The target is an 8-oxo-dGTP diphosphatase from Desulfatiglans, and the starting design is a 75-residue minibinder.

Target sequence: MNGRKPHYDVSAGILSEQGRILITRRPEGTHLEGLWEFPGGKQEAGETPEACLKREMMEELGIRVRLERPLATIDHAYASKSVTLHFFLCTREEGRPIARQGQAIRWVTVQELGALPFPPPDLKVIDILMNTFE

Starting design: MKFSDLTEEQRKQFLRFLKRAIEVYEEAGMPMTLEEIRSHSKFFLVALEVPNPEEMLEAIMEELDEVLEEVEKEQ

Structure prediction before any mutation:
Amino acid sequence: MNGRKPHYDVSAGILSEQGRILITRRPEGTHLEGLWEFPGGKQEAGETPEACLKREMMEELGIRVRLERPLATIDHAYASKSVTLHFFLCTREEGRPIARQGQAIRWVTVQELGALPFPPPDLKVIDILMNTFE
Amino acid sequence: MKFSDLTEEQRKQFLRFLKRAIEVYEEAGMPMTLEEIRSHSKFFLVALEVPNPEEMLEAIMEELDEVLEEVEKEQ
Repeated sequence: MNGRKPHYDVSAGILSEQGRILITRRPEGTHLEGLWEFPGGKQEAGETPEACLKREMMEELGIRVRLERPLATIDHAYASKSVTLHFFLCTREEGRPIARQGQAIRWVTVQELGALPFPPPDLKVIDILMNTFE
Repeated sequence: MKFSDLTEEQRKQFLRFLKRAIEVYEEAGMPMTLEEIRSHSKFFLVALEVPNPEEMLEAIMEELDEVLEEVEKEQ
């Protein structure tokens, strides 16, 4: 018997500029404090994964992005929920990234990603990025 | 090849990275699985520019109990 866990679709973006990728870390005192992540968030009812990412980039960072292509779709089961993560390569069309939700923002090389802790599903994306950008 | 073949500085940095990752996962209610330890360890070894990182990774995983004891002692 699986128990009835909620399931969420999440969109996240790989925004690369000048050889560096934008990552964020949640504010101190919040869930998953100390873990870095790629910017994005939960899909709302009726949203496509693409629309979700565009909305989340504006809400979190104040930027408009163009989605270049899907990079990966990853399923992951946490103890309390399951998620499907839709990762997209994207470029910035307008705006300067500003932390609108109190998060830390960093631009890092792919090599530097390896020295930072990320949630379990993001590790697969980091592996892909390390093989793509070498 | 053994974990002790790393330089003292490389071992210190690796232990600090792994300790921090384990702590963050535990605080999130997600104790690290062996696969997650392996993935993070692989990425740390690449970030440290260790020669032959896959060979060192296998040594770490073979010696994991000893490595984790050292992690507990790391400041």

The binder sits with two helices against a largely nonpolar surface. Its first helix places V24 and Y25 beside target L35, and the connecting loop lays M30 on target Y78 and P120. The second helix runs along the target from G114 to M130. Each substitution's effect on binding is estimated by computer, and the structures too are modelled rather than measured.

## Mutant 1

What happens with V24I, Y25E, A28P and F43H? V24 touches target G34 and L35, Y25 rests on L35 and P120 while hydrogen-bonding to the F118 backbone, and A28 grazes L32 and L35. F43 lies among target G114, L123, I126, D127 and M130.

Prediction: The mutant ranks far worse, with no reliable binding pose. Glutamate may suit the nonpolar surroundings poorly, and proline may distort the first helix.

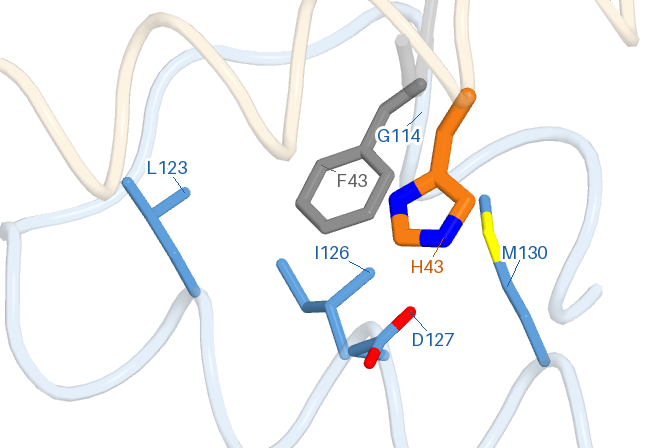
F43H, overlaid on the earlier pose near target L123, D127 and M130, with the old side chain gray, the new one orange and target residues blue. These views use one predicted model apiece and draw its polar contacts as dashes; some don't hold up in repeat predictions, and the text doesn't count them.

## Mutant 2

What if F43H is paired with E27K? E27 has no lasting contact with the target, while F43 leans on the helix bearing target D127.

Prediction: The pair is expected to improve binding, and both substitutions are carried forward. K27 forms a salt bridge with target E33. H43 retains the nonpolar contacts of F43 and hydrogen-bonds to target D127. Giving these acidic residues partners probably helps, though the credit cannot be divided.

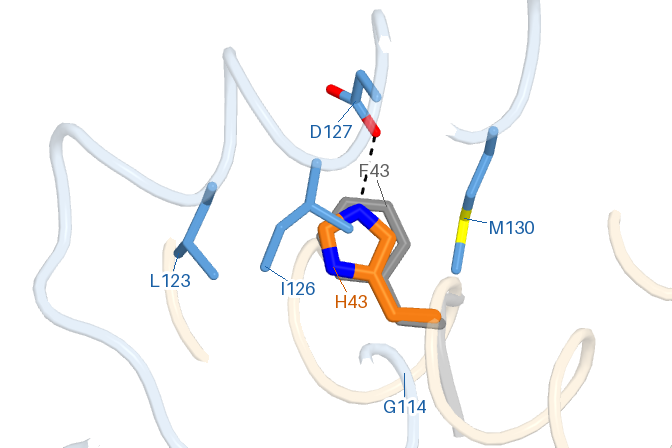
F43H beside target L123, I126, D127 and M130.

## Mutant 3

How do Y25F, K27R, H43Y and A47R fare? Y25 bonds to the target F118 backbone, K27 pairs with E33 and H43 with D127. A47 nestles against target Q111, G114 and A115.

Prediction: They rank much worse, and no dependable pose emerges. Phenylalanine lacks the hydroxyl of Y25, a plausible cost, and the larger residues on the second helix may fit badly.

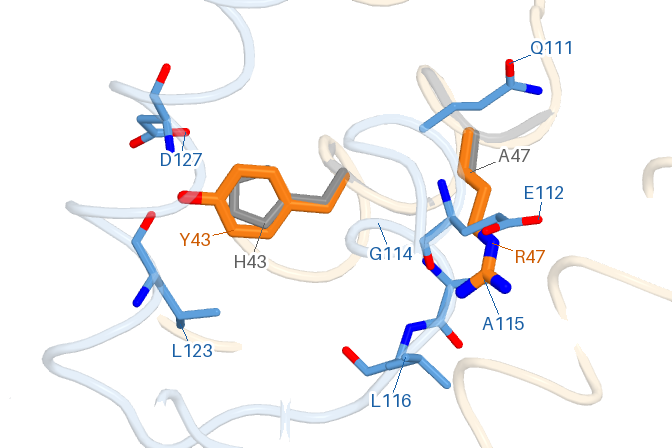
H43Y and A47R, overlaid on the earlier pose near target Q111, A115 and D127.

## Mutant 4

What comes of F17I, V24H, H40L and E49H? F17 touches target A115, and V24 meets G34 and L35. In the best design so far, H40 hydrogen-bonds to the target F118 backbone and E49 to Q111.

Prediction: Modelled binding is severely impaired, leaving the binder's placement uncertain. Leucine cannot reproduce the H40 bond, and histidine may be too polar beside target L35.

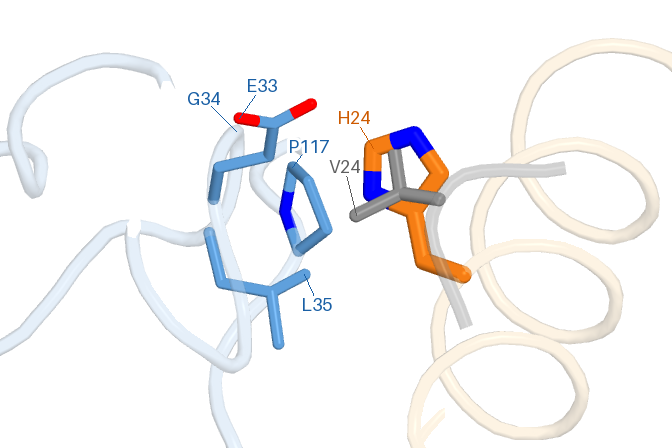
V24H near target G34, L35 and P117.

## Mutant 5

What do V24A and Y25N do together? Both original residues cover target L35, and Y25 also reaches P120 and the F118 backbone.

Prediction: This mutant ranks far worse and finds no convincing pose. Shortening both side chains probably uncovers target L35, and asparagine is likely too short to reach the F118 backbone.

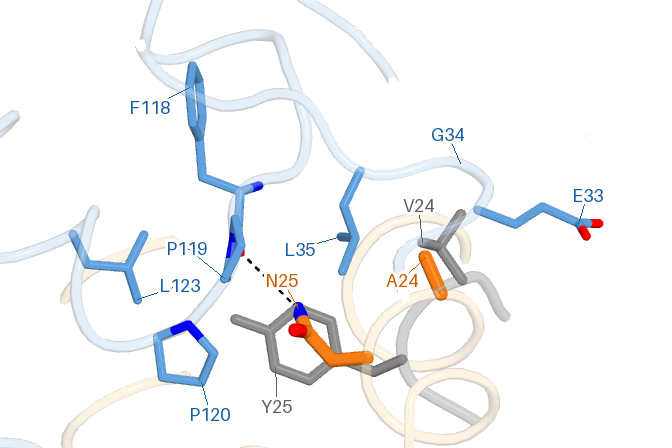
Y25N and V24A near target L35, F118 and P120.

## Mutant 6

How does binding respond to K27H and H40G? K27 holds the salt bridge to target E33, and H40 touches L123 while bonding to the F118 backbone.

Prediction: A large loss of binding is predicted, with no trustworthy pose. Histidine is mostly uncharged and so may replace lysine poorly. Glycine removes the H40 side chain and could also loosen the helix.

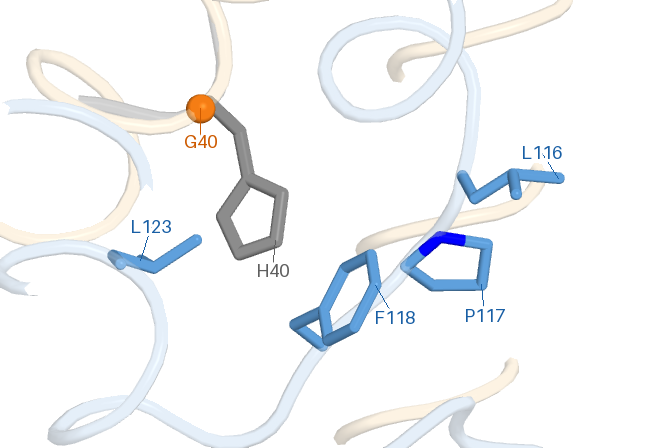
H40G near target P117, F118 and L123.

## Mutant 7

What is the effect of A21L and F44M? A21 only brushes target P117, and F44 rests against G114 and A115.

Prediction: The mutant ranks far better and becomes the best design so far. L21 now presses on target P117, plausibly filling space that alanine leaves empty. M44 stays on target A115 and forms a hydrogen bond between its backbone and that of G114, perhaps because its flexible side chain lets the helix settle. Neither substitution is tested alone.

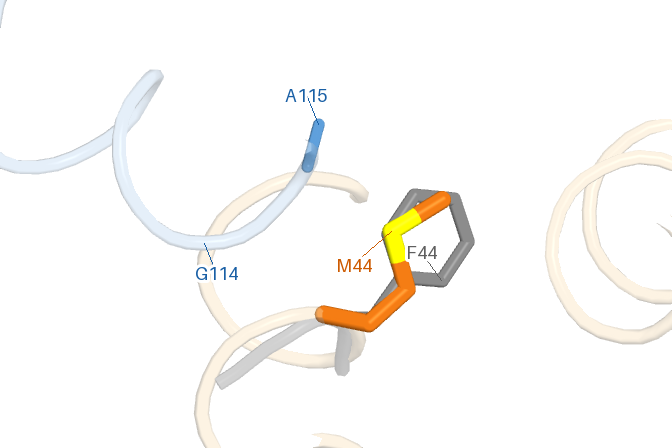
F44M beside target G114 and A115.

## Mutant 8

Where do Y25E, M30Q, E36R and H43N lead? Y25, M30 and E36 surround target P120, with M30 also touching L32 and Y78. H43 bonds to target D127.

Prediction: The ranking is much worse, and the pose is unresolved. Exchanging tyrosine and methionine for more polar residues probably deprives target P120 of nonpolar cover.

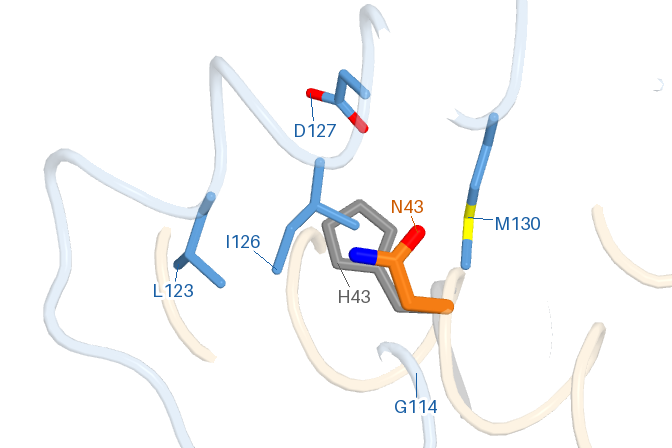
H43N, overlaid on the earlier pose near target L123, I126 and D127.

## Mutant 9

How does the second helix respond to H40D, H43L, V46A and A47S? The histidines bond to the target F118 backbone and D127, respectively. V46 touches target M130, and A47 meets G114 and A115.

Prediction: Computed binding is greatly impaired, without a credible pose. Neither aspartate nor leucine normally donates a side-chain hydrogen bond, so both histidine links are probably lost.

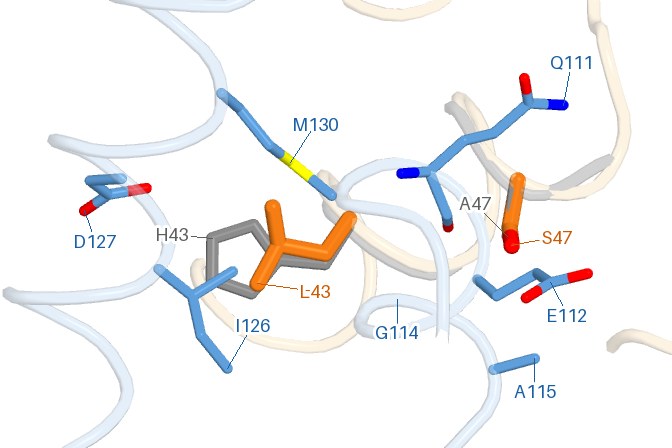
H43L and A47S, overlaid on the earlier pose near target G114, A115 and D127.

## Mutant 10

What follows from M30F and V46T? M30 lies on target L32, Y78 and P120, and V46 on M130.

Prediction: The pair ranks far worse. F30 trades target L32 for L35, while T46 still touches M130. These modest contact changes do not explain so large a drop, though a rigid ring or a polar hydroxyl could fit less comfortably.

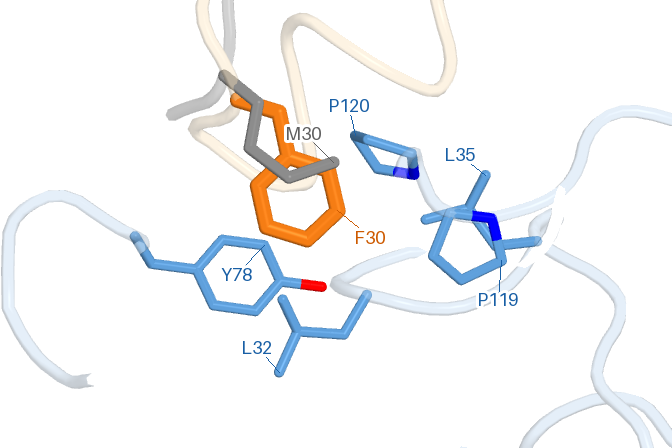
M30F among target L32, L35, Y78 and P120.

## Mutant 11

How about Y25H, K42R, M44I and A47S? Y25 spans target L35, F118 and P120, K42 forms a salt bridge with D127, and M44 and A47 border G114 and A115.

Prediction: These substitutions are predicted to impair binding sharply, and no firm pose results. Histidine may fall short of tyrosine's reach, and branched isoleucine may sit awkwardly so near the target backbone.

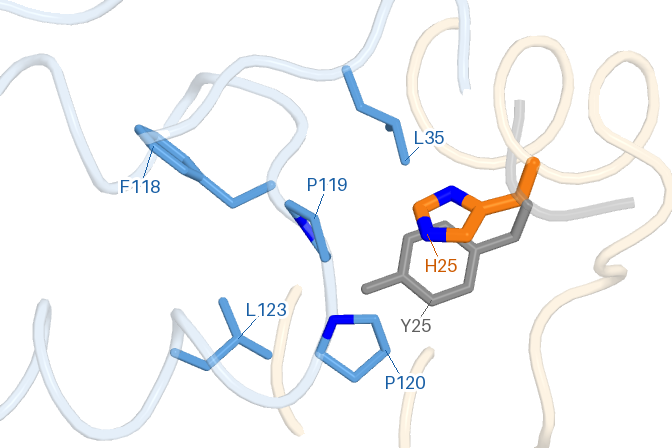
Y25H near target L35, F118 and P120.

## Mutant 12

What results from Y25W, E36D, S39L and E49L? Y25 bonds to the target F118 backbone, E36 touches P120 and L123, S39 meets L123, and E49 bonds to Q111.

Prediction: The mutant ranks much worse, and its pose shifts. W25 keeps the backbone bond and touches more of the target, but H40 loses its own bond to F118, and L49 leaves Q111. The added bulk of W25 or L39 may push the binder out of position.

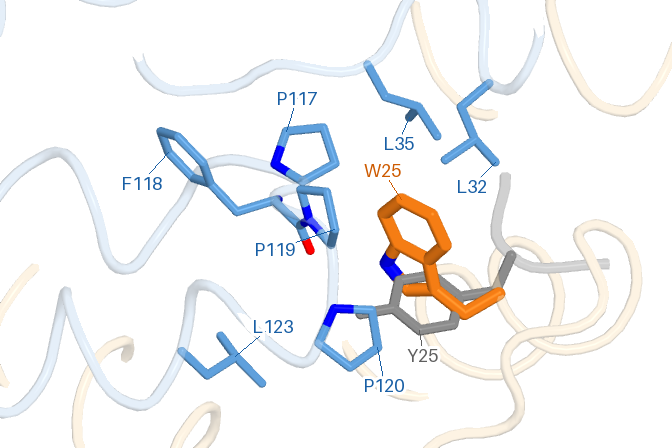
Y25W among target L32, L35, F118 and P120.

## Mutant 13

What about V24L, E36F, S39A and A47Y? V24 sits on target G34 and L35, E36 on P120 and L123, S39 on L123, and A47 on G114 and A115.

Prediction: Binding is expected to improve, and all four substitutions are kept. L24 extends to target P117 and Y47 to E112, while F36 and A39 give the existing contacts a nonpolar character. Better coverage of the surface may outweigh the loss of the M44 backbone bond.

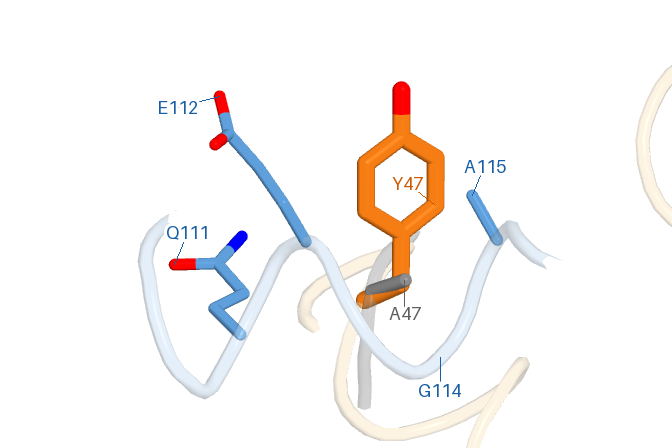
A47Y beside target E112, G114 and A115.

## Mutant 14

How do L24F, Y25T, A39L and V46L compare? L24 covers target G34, L35 and P117, beside Y25 on L35 and P120. A39 touches target L123, and V46 touches M130.

Prediction: They rank far worse. T25 loses regular contact with the target, F24 moves toward L32 and E33, and M30 leaves L32 and Y78. L39 and L46 keep the same partners, so the trouble probably lies around the first helix.

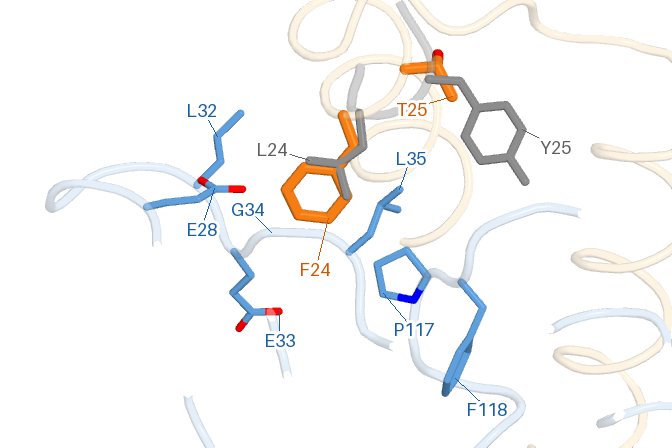
L24F and Y25T near target L32, E33, L35 and F118.

## Mutant 15

What changes with Y25I and F36L? Both rings flank target P120, with Y25 also contacting L35 and F118, and F36 contacting L123.

Prediction: The substitutions greatly impair predicted binding. I25 keeps only target L35, and L36 only P120, while binder L21 and M30 also lose contacts. Nonpolar character alone seems insufficient without the reach of the rings or the tyrosine hydrogen bond.

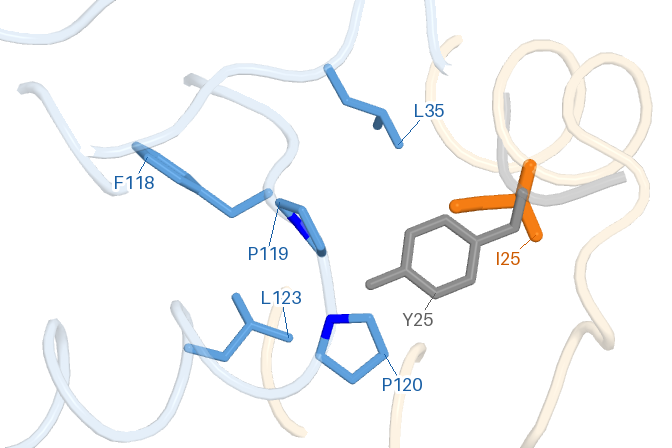
Y25I near target L35, F118 and P120.

## Mutant 16

What is the outcome of Y25T, M30W, H40I and H43K? Y25 and H40 both bond to the target F118 backbone, M30 lies on L32, Y78 and P120, and H43 bonds to D127.

Prediction: This combination ranks much worse and yields no clear pose. Losing both links to target F118 is a likely cause, although tryptophan could also crowd the loop.

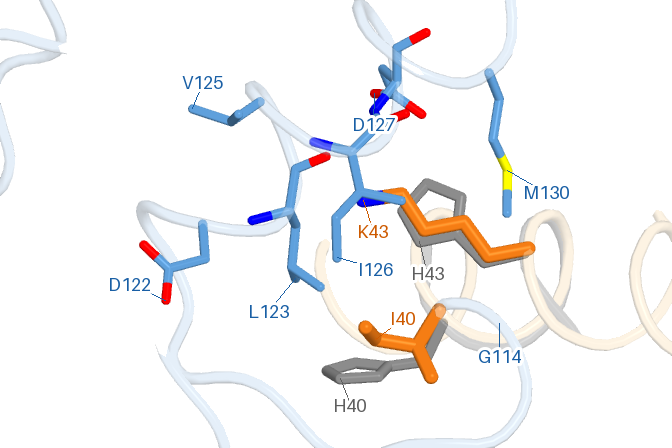
H43K and H40I, overlaid on the earlier pose near target L123, I126 and D127.

## Mutant 17

How do M30L and V46F perform? M30 touches target L32, Y78 and P120, and V46 touches M130.

Prediction: The ranking is essentially unchanged, and neither substitution is kept. L30 gives up target P120, while F46 adds Q111. Both positions may tolerate these nonpolar replacements, or a gain may offset a loss.

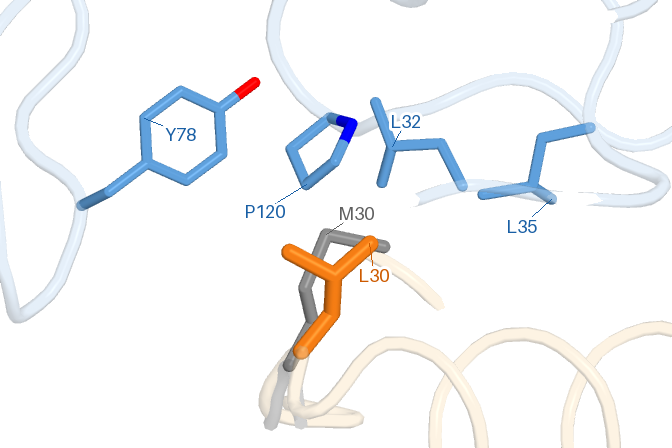
M30L near target L32, Y78 and P120.

## What this target wants

The best design overall is mutant 13, which carries A21L, V24L, E27K, E36F, S39A, F43H, F44M and A47Y. It ranks far better than the start, with a confidently predicted interface.

Final design: MKFSDLTEEQRKQFLRFLKRLIELYEKAGMPMTLEFIRAHSKHMLVYLEVPNPEEMLEAIMEELDEVLEEVEKEQ

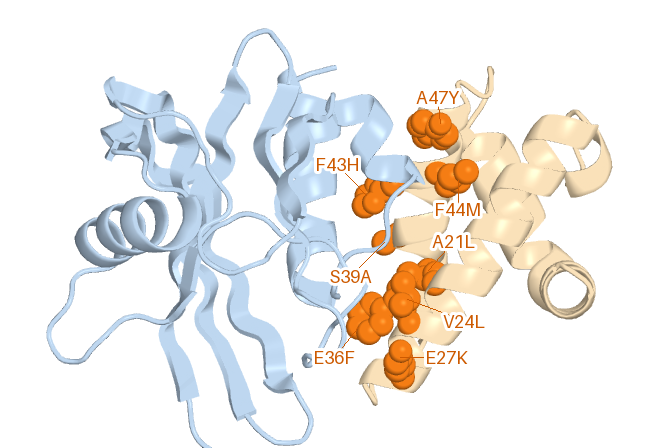
The final complex, with the target pale blue, the binder pale orange and the substituted side chains as orange spheres.

The predictions favor nonpolar cover over the target's loops: binder F17, L21 and L24 around target P117, and binder M30 and F36 around target P120. Along the second helix, they favor small A39 against target L123, M44 and Y47 over A115, and a nonpolar residue at position 46 beside M130.

Binder Y25 and H40 appear to anchor this surface through hydrogen bonds to the target F118 backbone. Every mutant replacing either ranks far worse, though always with other substitutions present. The target's acidic residues are best met by binder K27 at E33, and by binder K42 and H43 at D127.

The predictions argue against replacing those anchors, putting polar residues at binder positions 24 and 30, or placing a large ring at position 30. Added bulk looks useful where it fills a gap while leaving the anchors in place.